The helical face of UPF0262 protein DA69_07860 poses a mixed chemical problem: its aromatic and aliphatic side chains lie among glutamates and arginines, so a binder must cover nonpolar surface while accommodating both signs of charge.

Target: MSATHKLTAIEIDNASLPAATAEIEHERRVAIFDLVEQNRFVPEGAAGGPYALKLSSQDNRLAFEITGPDFSRTHVLSLTPMKTVIRDYGLICESYYEALRGSSPSQIESVDMGRRGLHNEGAALLKARLEGKVEMDQETARRLFTLVCALYRRG

Starting nanobody: QVQLVESGGGLVRPGGSLRLSCAASGSVSRIYLEGWYRQAPGKQRELVARIIDEGDTAYADSVKGRFTISRDNAKNAVYLQMNSLKPEDTAVYYCNALKSKWSFEPYWGQGTQVTVSS

A model of the two together, with the target as the first chain:
């Protein structure tokens, strides 16, 4: 197994996205850093990486432009099947943050369990949407899902 | 990019005190919260204390009144003052930080051993 099946660069086409607050820009930057730091990302038909990914959005669709050595492919996904889980993940992350401000440890754990469940659900949906196009391990799918949420969050 | 290093653990007798430190480097000055967790052998990691940027704090019931969390933003450091230590406080203590509200996992330090015994 070649160790080159990984993303090493991720770029967001900001012109295709709504203007982001400073907080949203931070969320995007953190999500990109976490994803690039460690991942397994295997585009269908690629002989090997490393890969660069450019993300852009038009209406409710997200374009994944993937480039690597002698490889270039763009996949466009409708996010309609994921709208509810994207919204709900954003909401529960805010609830988790608010719980940390003054809730008991048991209440914080309860919200955190829900947050982890929604995150896993969103990752699984994204992984399924990319089946046959890009193979990813579960941790990579989770981190990519976080980035997708950060692209569509309004402050 | 973000590195957390704990220090200040050690061996202490029951009733004694320790002060744990967690130093952070990189971009942690923009994190949303920092906290301390502990893990005793054979047990799950549990929350001990948490501090939020406005100075709001939360503590596990088992440590309320004995432990105090504090933060020094100028040094990017978080402290846990542990007083009236009991043998059941024996554990590896970890600090953590959330890099953002949507991060799946907190960033963890390596841990520092605290042992309370006669």

Numbering is sequential along each chain. Every structure and binding effect here is a plausible computed estimate, and none is measured.

Initially, the binder's CDR3 loop reaches from target Glu23 and Glu27 across to Arg116 and His119, while CDR1 and CDR2 meet target Tyr97, Leu100 and Arg101. Each candidate derives from the best design so far, called the parent.

## Candidate 1

Ser100Asp and Trp102Tyr modify CDR3, and predicted affinity falls. In the parent, Ser100 hydrogen-bonds to target Glu27, and Trp102 occupies a pocket lined by target Cys93, Cys149 and Ala150. The candidate cannot be placed reliably, so charge repulsion and poorer pocket filling are only possibilities.

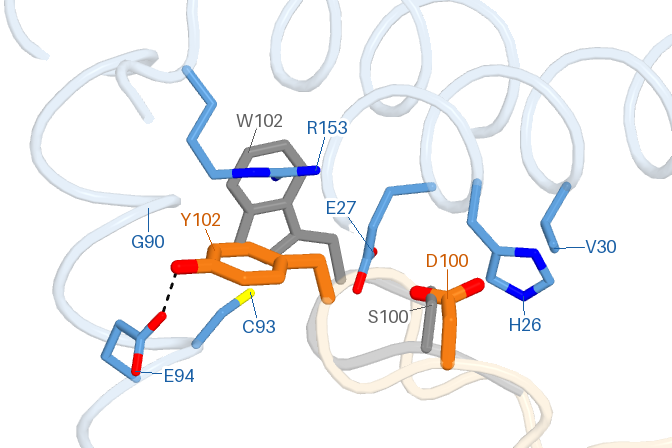
Trp102Tyr and Ser100Asp, with old side chains gray, new ones orange, and target residues including Glu27 and Cys93 blue. Throughout, dashed lines are the polar contacts of just the one model drawn; the discussion ignores those that don't recur across predictions.

## Candidate 2

The CDR3 variant with Lys101Pro and Glu105Asp shows poorer predicted binding. Lys101 forms salt bridges with target Glu23 and Glu94, whereas the binder's Glu105 has no consistent partner. The new pose is uncertain, but proline removes a complementary charge and may distort the loop.

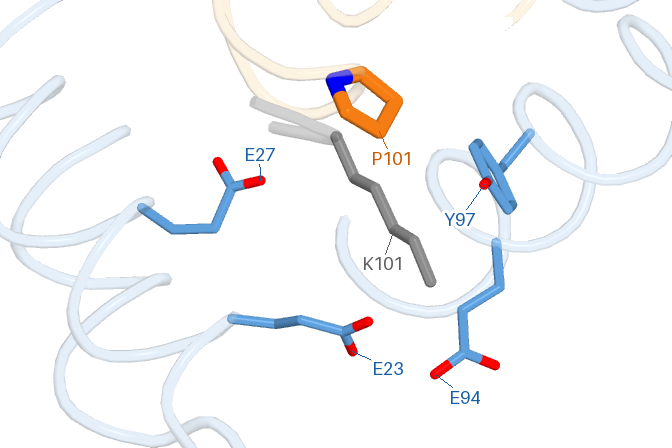
Lys101Pro with target Glu23, Glu27, Glu94 and Tyr97.

## Candidate 3

Following Ile52Phe in CDR2 and Trp102Pro and Phe104Tyr in CDR3, the nanobody is predicted to bind more weakly. The replacements alter the pocket residue along with side chains resting on target Leu100 and His119. With no dependable pose, their effects cannot be separated.

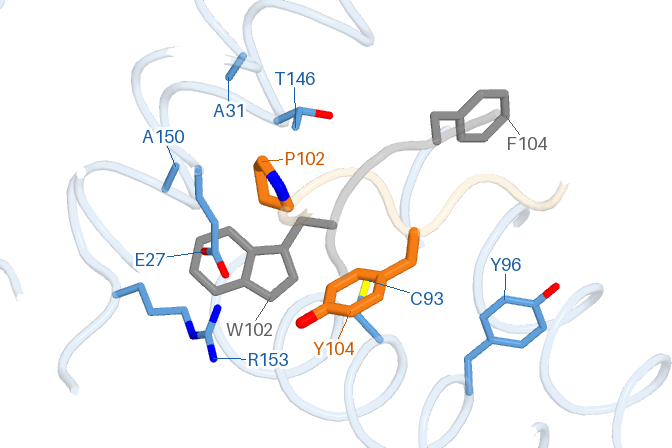
Trp102Pro and Phe104Tyr with target Cys93, Tyr96 and Ala150.

## Candidate 4

Trp102Lys is the sole replacement, and expected affinity drops. Tryptophan's ring sits in the largely nonpolar pocket, while the lysine variant has no trustworthy placement. The cost of burying a charge there, near target Arg153, is a likely explanation.

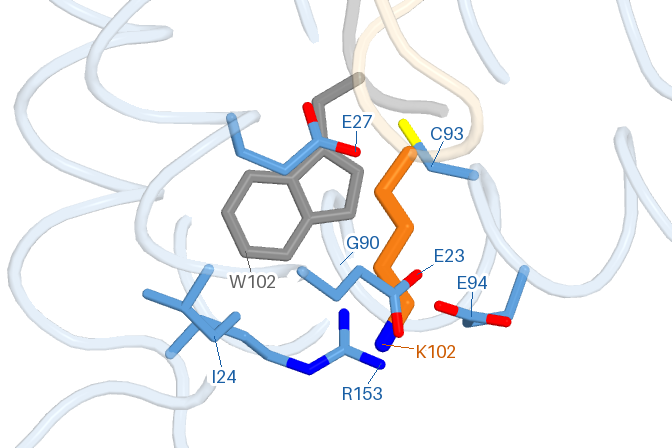
Trp102Lys laid onto the parent's pose, with target Glu27, Cys93 and Arg153.

## Candidate 5

The CDR3 variant Ser103Gln shows better predicted binding and becomes the parent. Serine and glutamine make the same backbone hydrogen bond to target Arg115, so that contact does not explain the gain. The binder's Tyr107 acquires a hydrogen bond to target Asp34, suggesting an indirect effect on how the loop sits.

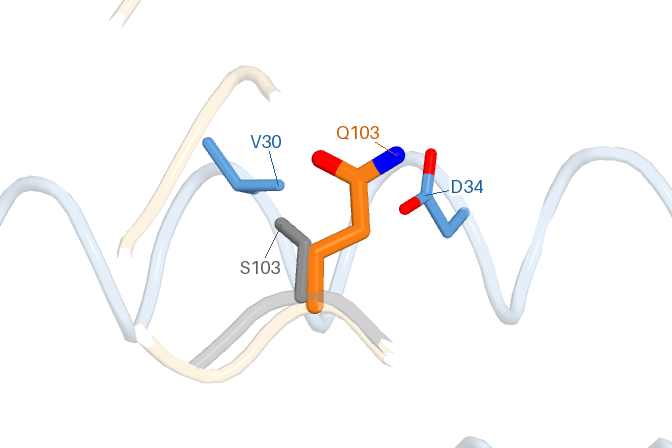
Ser103Gln with target Val30 and Asp34.

## Candidate 6

After Arg50Gly in CDR2 and Ser100Asp in CDR3, modelled binding weakens. Glycine gives up arginine's hydrogen bond to the backbone of target Leu100 and most of its packing there. Aspartate puts a negative charge beside target Glu27, where serine offers a hydrogen bond, and neighbouring backbone bonds to that glutamate disappear. Either change could be costly.

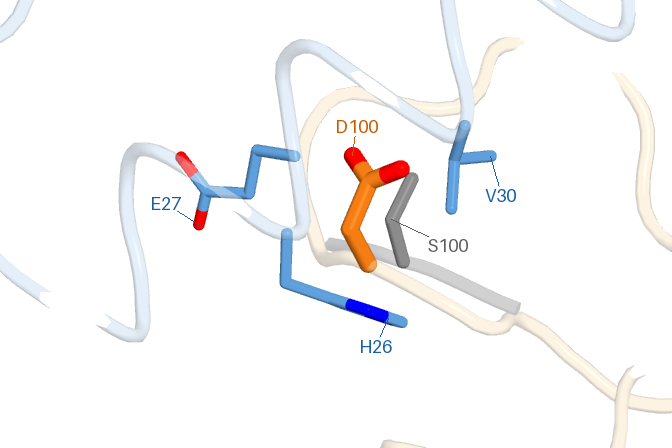
Ser100Asp with target His26, Glu27 and Val30.

## Candidate 7

Phe104Gln alters CDR3, and computed affinity declines. Glutamine keeps the backbone bond to target Arg115 and still lies against Arg116 and His119, but loses target Arg142. A broad aromatic face probably suits these flat arginine and histidine groups better than a flexible amide does.

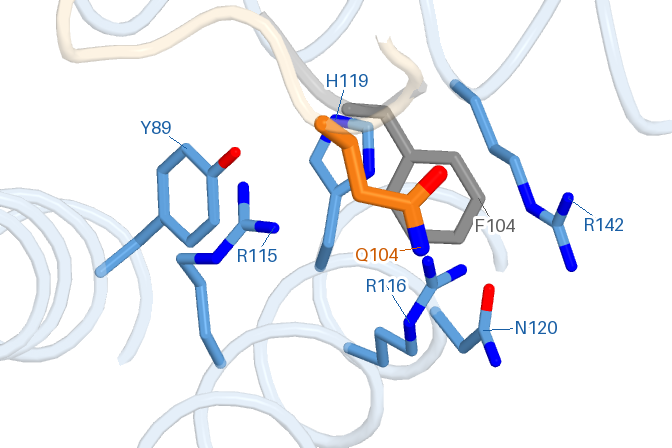
Phe104Gln with target Arg115, Arg116, His119 and Arg142.

## Candidate 8

The variant combining Glu54Tyr in CDR2 with Lys101Tyr and Gln103Met in CDR3 shows far poorer predicted binding. Tyrosines cannot reproduce the parent's salt bridges, from Glu54 to target Arg101 and from Lys101 to target Glu23 and Glu94. Lost charge pairing is a reasonable suspect, although no reliable pose emerges.

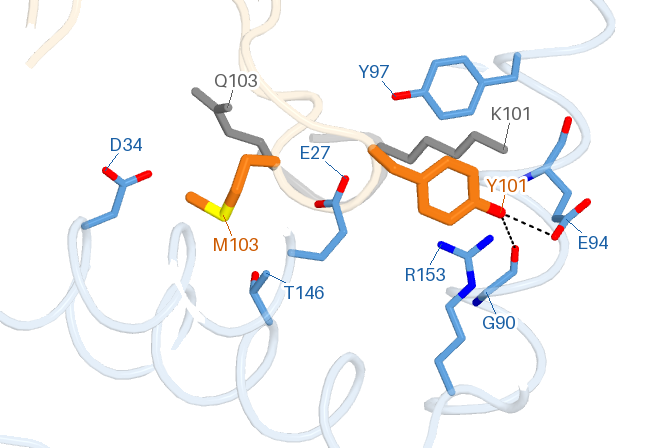
Lys101Tyr and Gln103Met with target Glu27, Asp34, Glu94 and Tyr97.

## Candidate 9

With Tyr32Arg and Leu33Gln in CDR1 and Pro106Ala in CDR3, the nanobody is expected to bind less strongly. Arginine leaves target Tyr97 for His26 and a salt bridge with Glu23. Glutamine only grazes target Leu100, against which leucine rests, and binder position 106 has no lasting contact either way. The new charge pair may not repay the lost nonpolar packing.

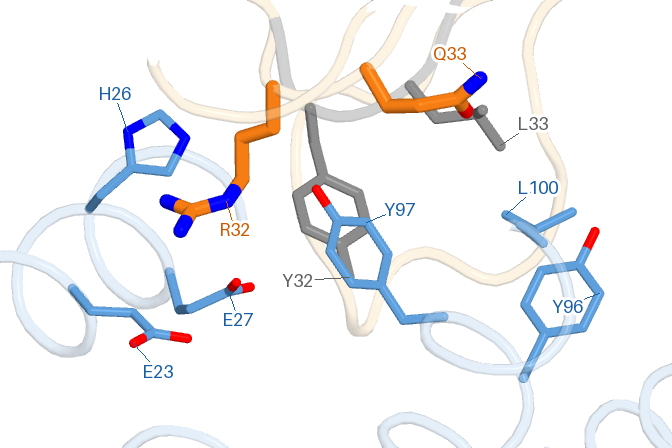
Tyr32Arg and Leu33Gln with target Glu23, His26, Tyr97 and Leu100.

## Candidate 10

Leu33Phe alone modifies CDR1, and predicted affinity falls. Both side chains meet target Leu100, but other contacts vanish: binder Glu54 with target Arg101, binder Trp102 with target Cys149, and binder Tyr107 with target Asp34. The larger ring may shift how this parent sits.

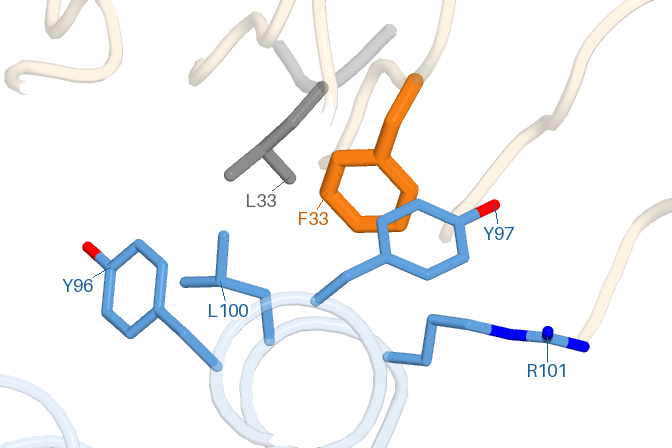
Leu33Phe with target Tyr96, Tyr97, Leu100 and Arg101.

## Candidate 11

The variant carrying Arg30Ser, Ile52Val and Trp102Leu, one in each CDR, shows essentially unchanged predicted binding, and the parent stays. Ser30 adds a hydrogen bond to target His26, and Val52 trades target Tyr97 for Leu100. Leu102 loses target Ile24 and Arg153 but retains the pocket's Cys93, Cys149 and Ala150, suggesting that a smaller hydrophobe can serve there.

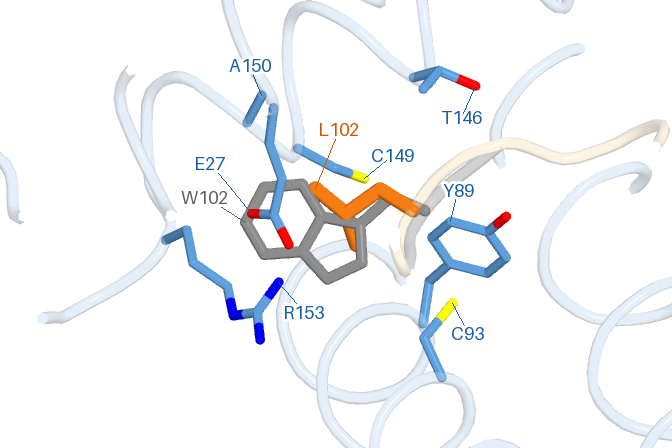
Trp102Leu with target Tyr89, Cys93, Cys149 and Ala150.

## Candidate 12

Following Tyr32Pro, Leu33Ala and Ser100Asp, modelled binding is weaker. Proline still touches target Tyr97, but alanine scarcely reaches target Leu100. Aspartate again exchanges a hydrogen bond for a like charge near target Glu27. Repulsion fits every candidate containing Ser100Asp, though none isolates it.

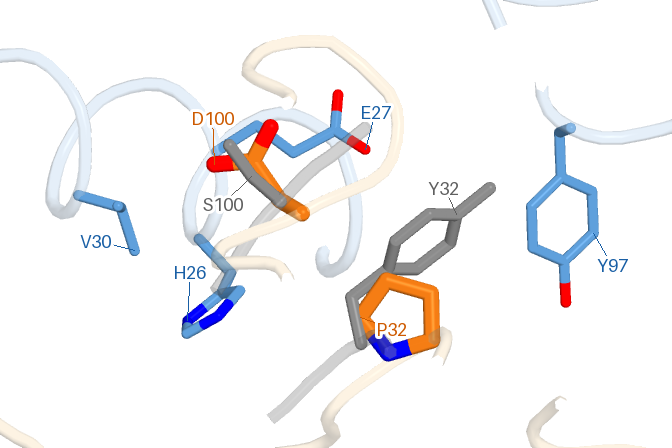
Ser100Asp and Tyr32Pro with target Glu27, Val30 and Tyr97.

## Candidate 13

Arg50Lys, Ile52Tyr and Gln103Val change CDR2 and CDR3, and computed affinity falls sharply. The parent's Arg50 and Ile52 cover target Tyr97, Leu100 and Arg101, while its Gln103 makes a backbone bond to target Arg115. Both regions may be disturbed, but the pose is too uncertain to tell.

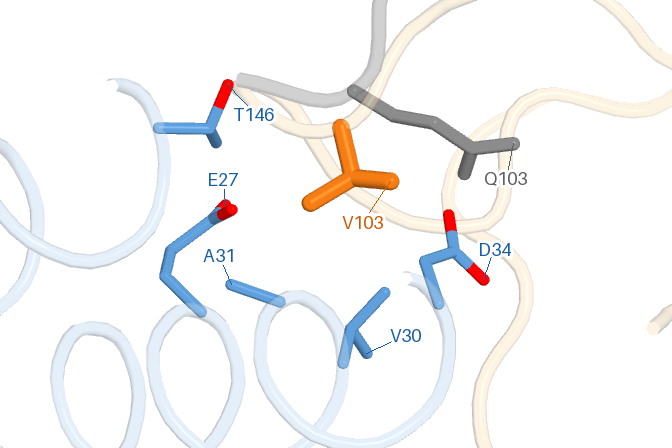
Gln103Val with target Glu27, Val30, Ala31 and Asp34.

## Candidate 14

The Leu33Phe, Trp102Leu and Glu105Asp variant shows far better predicted binding and becomes the parent. Phe33 keeps the contact with target Leu100. Leu102 occupies the pocket, keeping the backbone bond to target Tyr89 and adding packing against it. Asp105 lies near target Glu139, an apparently unfavourable pairing, whereas the original glutamate just brushes target Arg116.

CDR2 also rearranges around target Arg101: the binder's Asp53 and Asp56 take over salt bridging from Glu54, and its Arg50 bonds to that arginine's backbone. Since Leu33Phe alone fares worse and Trp102Leu appears in a neutral combination, the replacements may cooperate, and none earns individual credit.

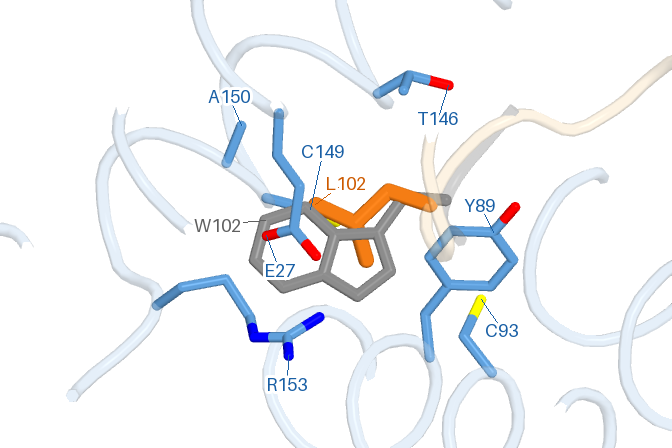
Trp102Leu with target Glu27, Tyr89, Cys93 and Cys149.

## Candidate 15

After Tyr32Arg alone, the nanobody is predicted to bind much more weakly. Tyrosine rests against target Tyr97, which arginine hardly touches. CDR3 regains hydrogen bonds to target Glu27 without rescuing the outcome, suggesting that nonpolar coverage of target Tyr97 matters more.

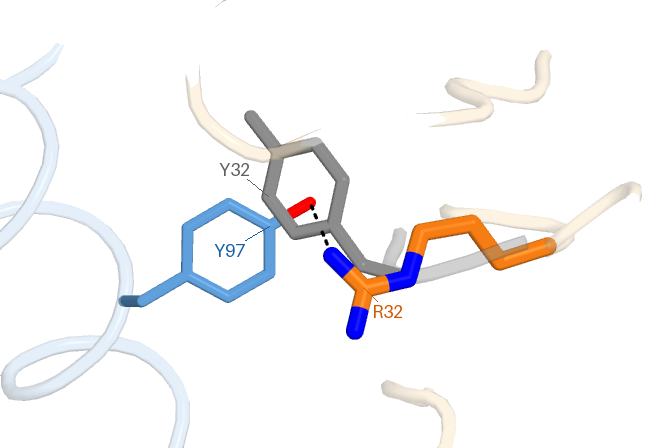
Tyr32Arg with target Tyr97, the parent laid onto the candidate's pose.

## Candidate 16

Ile31Phe and Tyr32Leu modify CDR1, and predicted affinity rises, so both are kept. Leucine preserves the packing against target Tyr97 and adds a backbone hydrogen bond to it, while the binder's framework Leu47 reaches target Ser103. Binder position 31 has no stable contact before or after. A better fit at Leu32 is plausible, but Phe31 could help by shaping the loop.

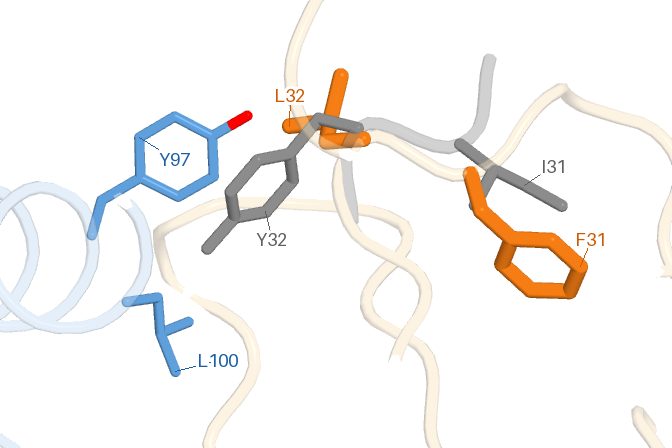
Tyr32Leu and Ile31Phe with target Tyr97 and Leu100.

## What the predictions favor

Candidate 16 is the best design, with far better predicted binding than the start. It carries Ile31Phe, Tyr32Leu, Leu33Phe, Trp102Leu, Ser103Gln and Glu105Asp.

Final sequence: QVQLVESGGGLVRPGGSLRLSCAASGSVSRFLFEGWYRQAPGKQRELVARIIDEGDTAYADSVKGRFTISRDNAKNAVYLQMNSLKPEDTAVYYCNALKSKLQFDPYWGQGTQVTVSS

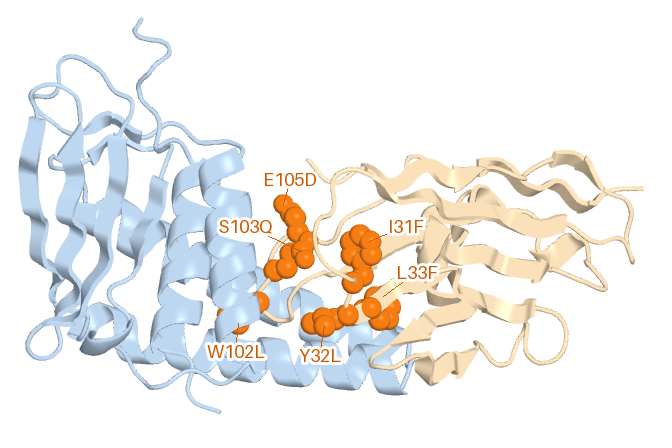
The final complex, with the target pale blue, the binder pale orange, and side chains that differ from the start as orange spheres.

The predictions favor nonpolar contacts bordered by matched charges. In CDR3, that means a hydrophobe such as leucine at 102 for the pocket, phenylalanine at 104 for the target's arginine and histidine patch, and lysine at 101 for target Glu23 and Glu94. A small neutral serine suits position 100, and glutamine is preferred to serine at 103.

CDR1 does best with hydrophobic side chains at 32 and 33 covering target Tyr97 and Leu100, although phenylalanine at 33 succeeds only in combination. In CDR2, the favored arrangement has Arg50 bonding to the target backbone, Ile52 supplying packing, and an acidic residue pairing with target Arg101.

Single replacements argue against lysine at binder position 102, arginine at 32 and glutamine at 104. Combined replacements warn, less conclusively, against aspartate at 100, proline at 101 or 102, and stripping down the side chains at 33 or 50.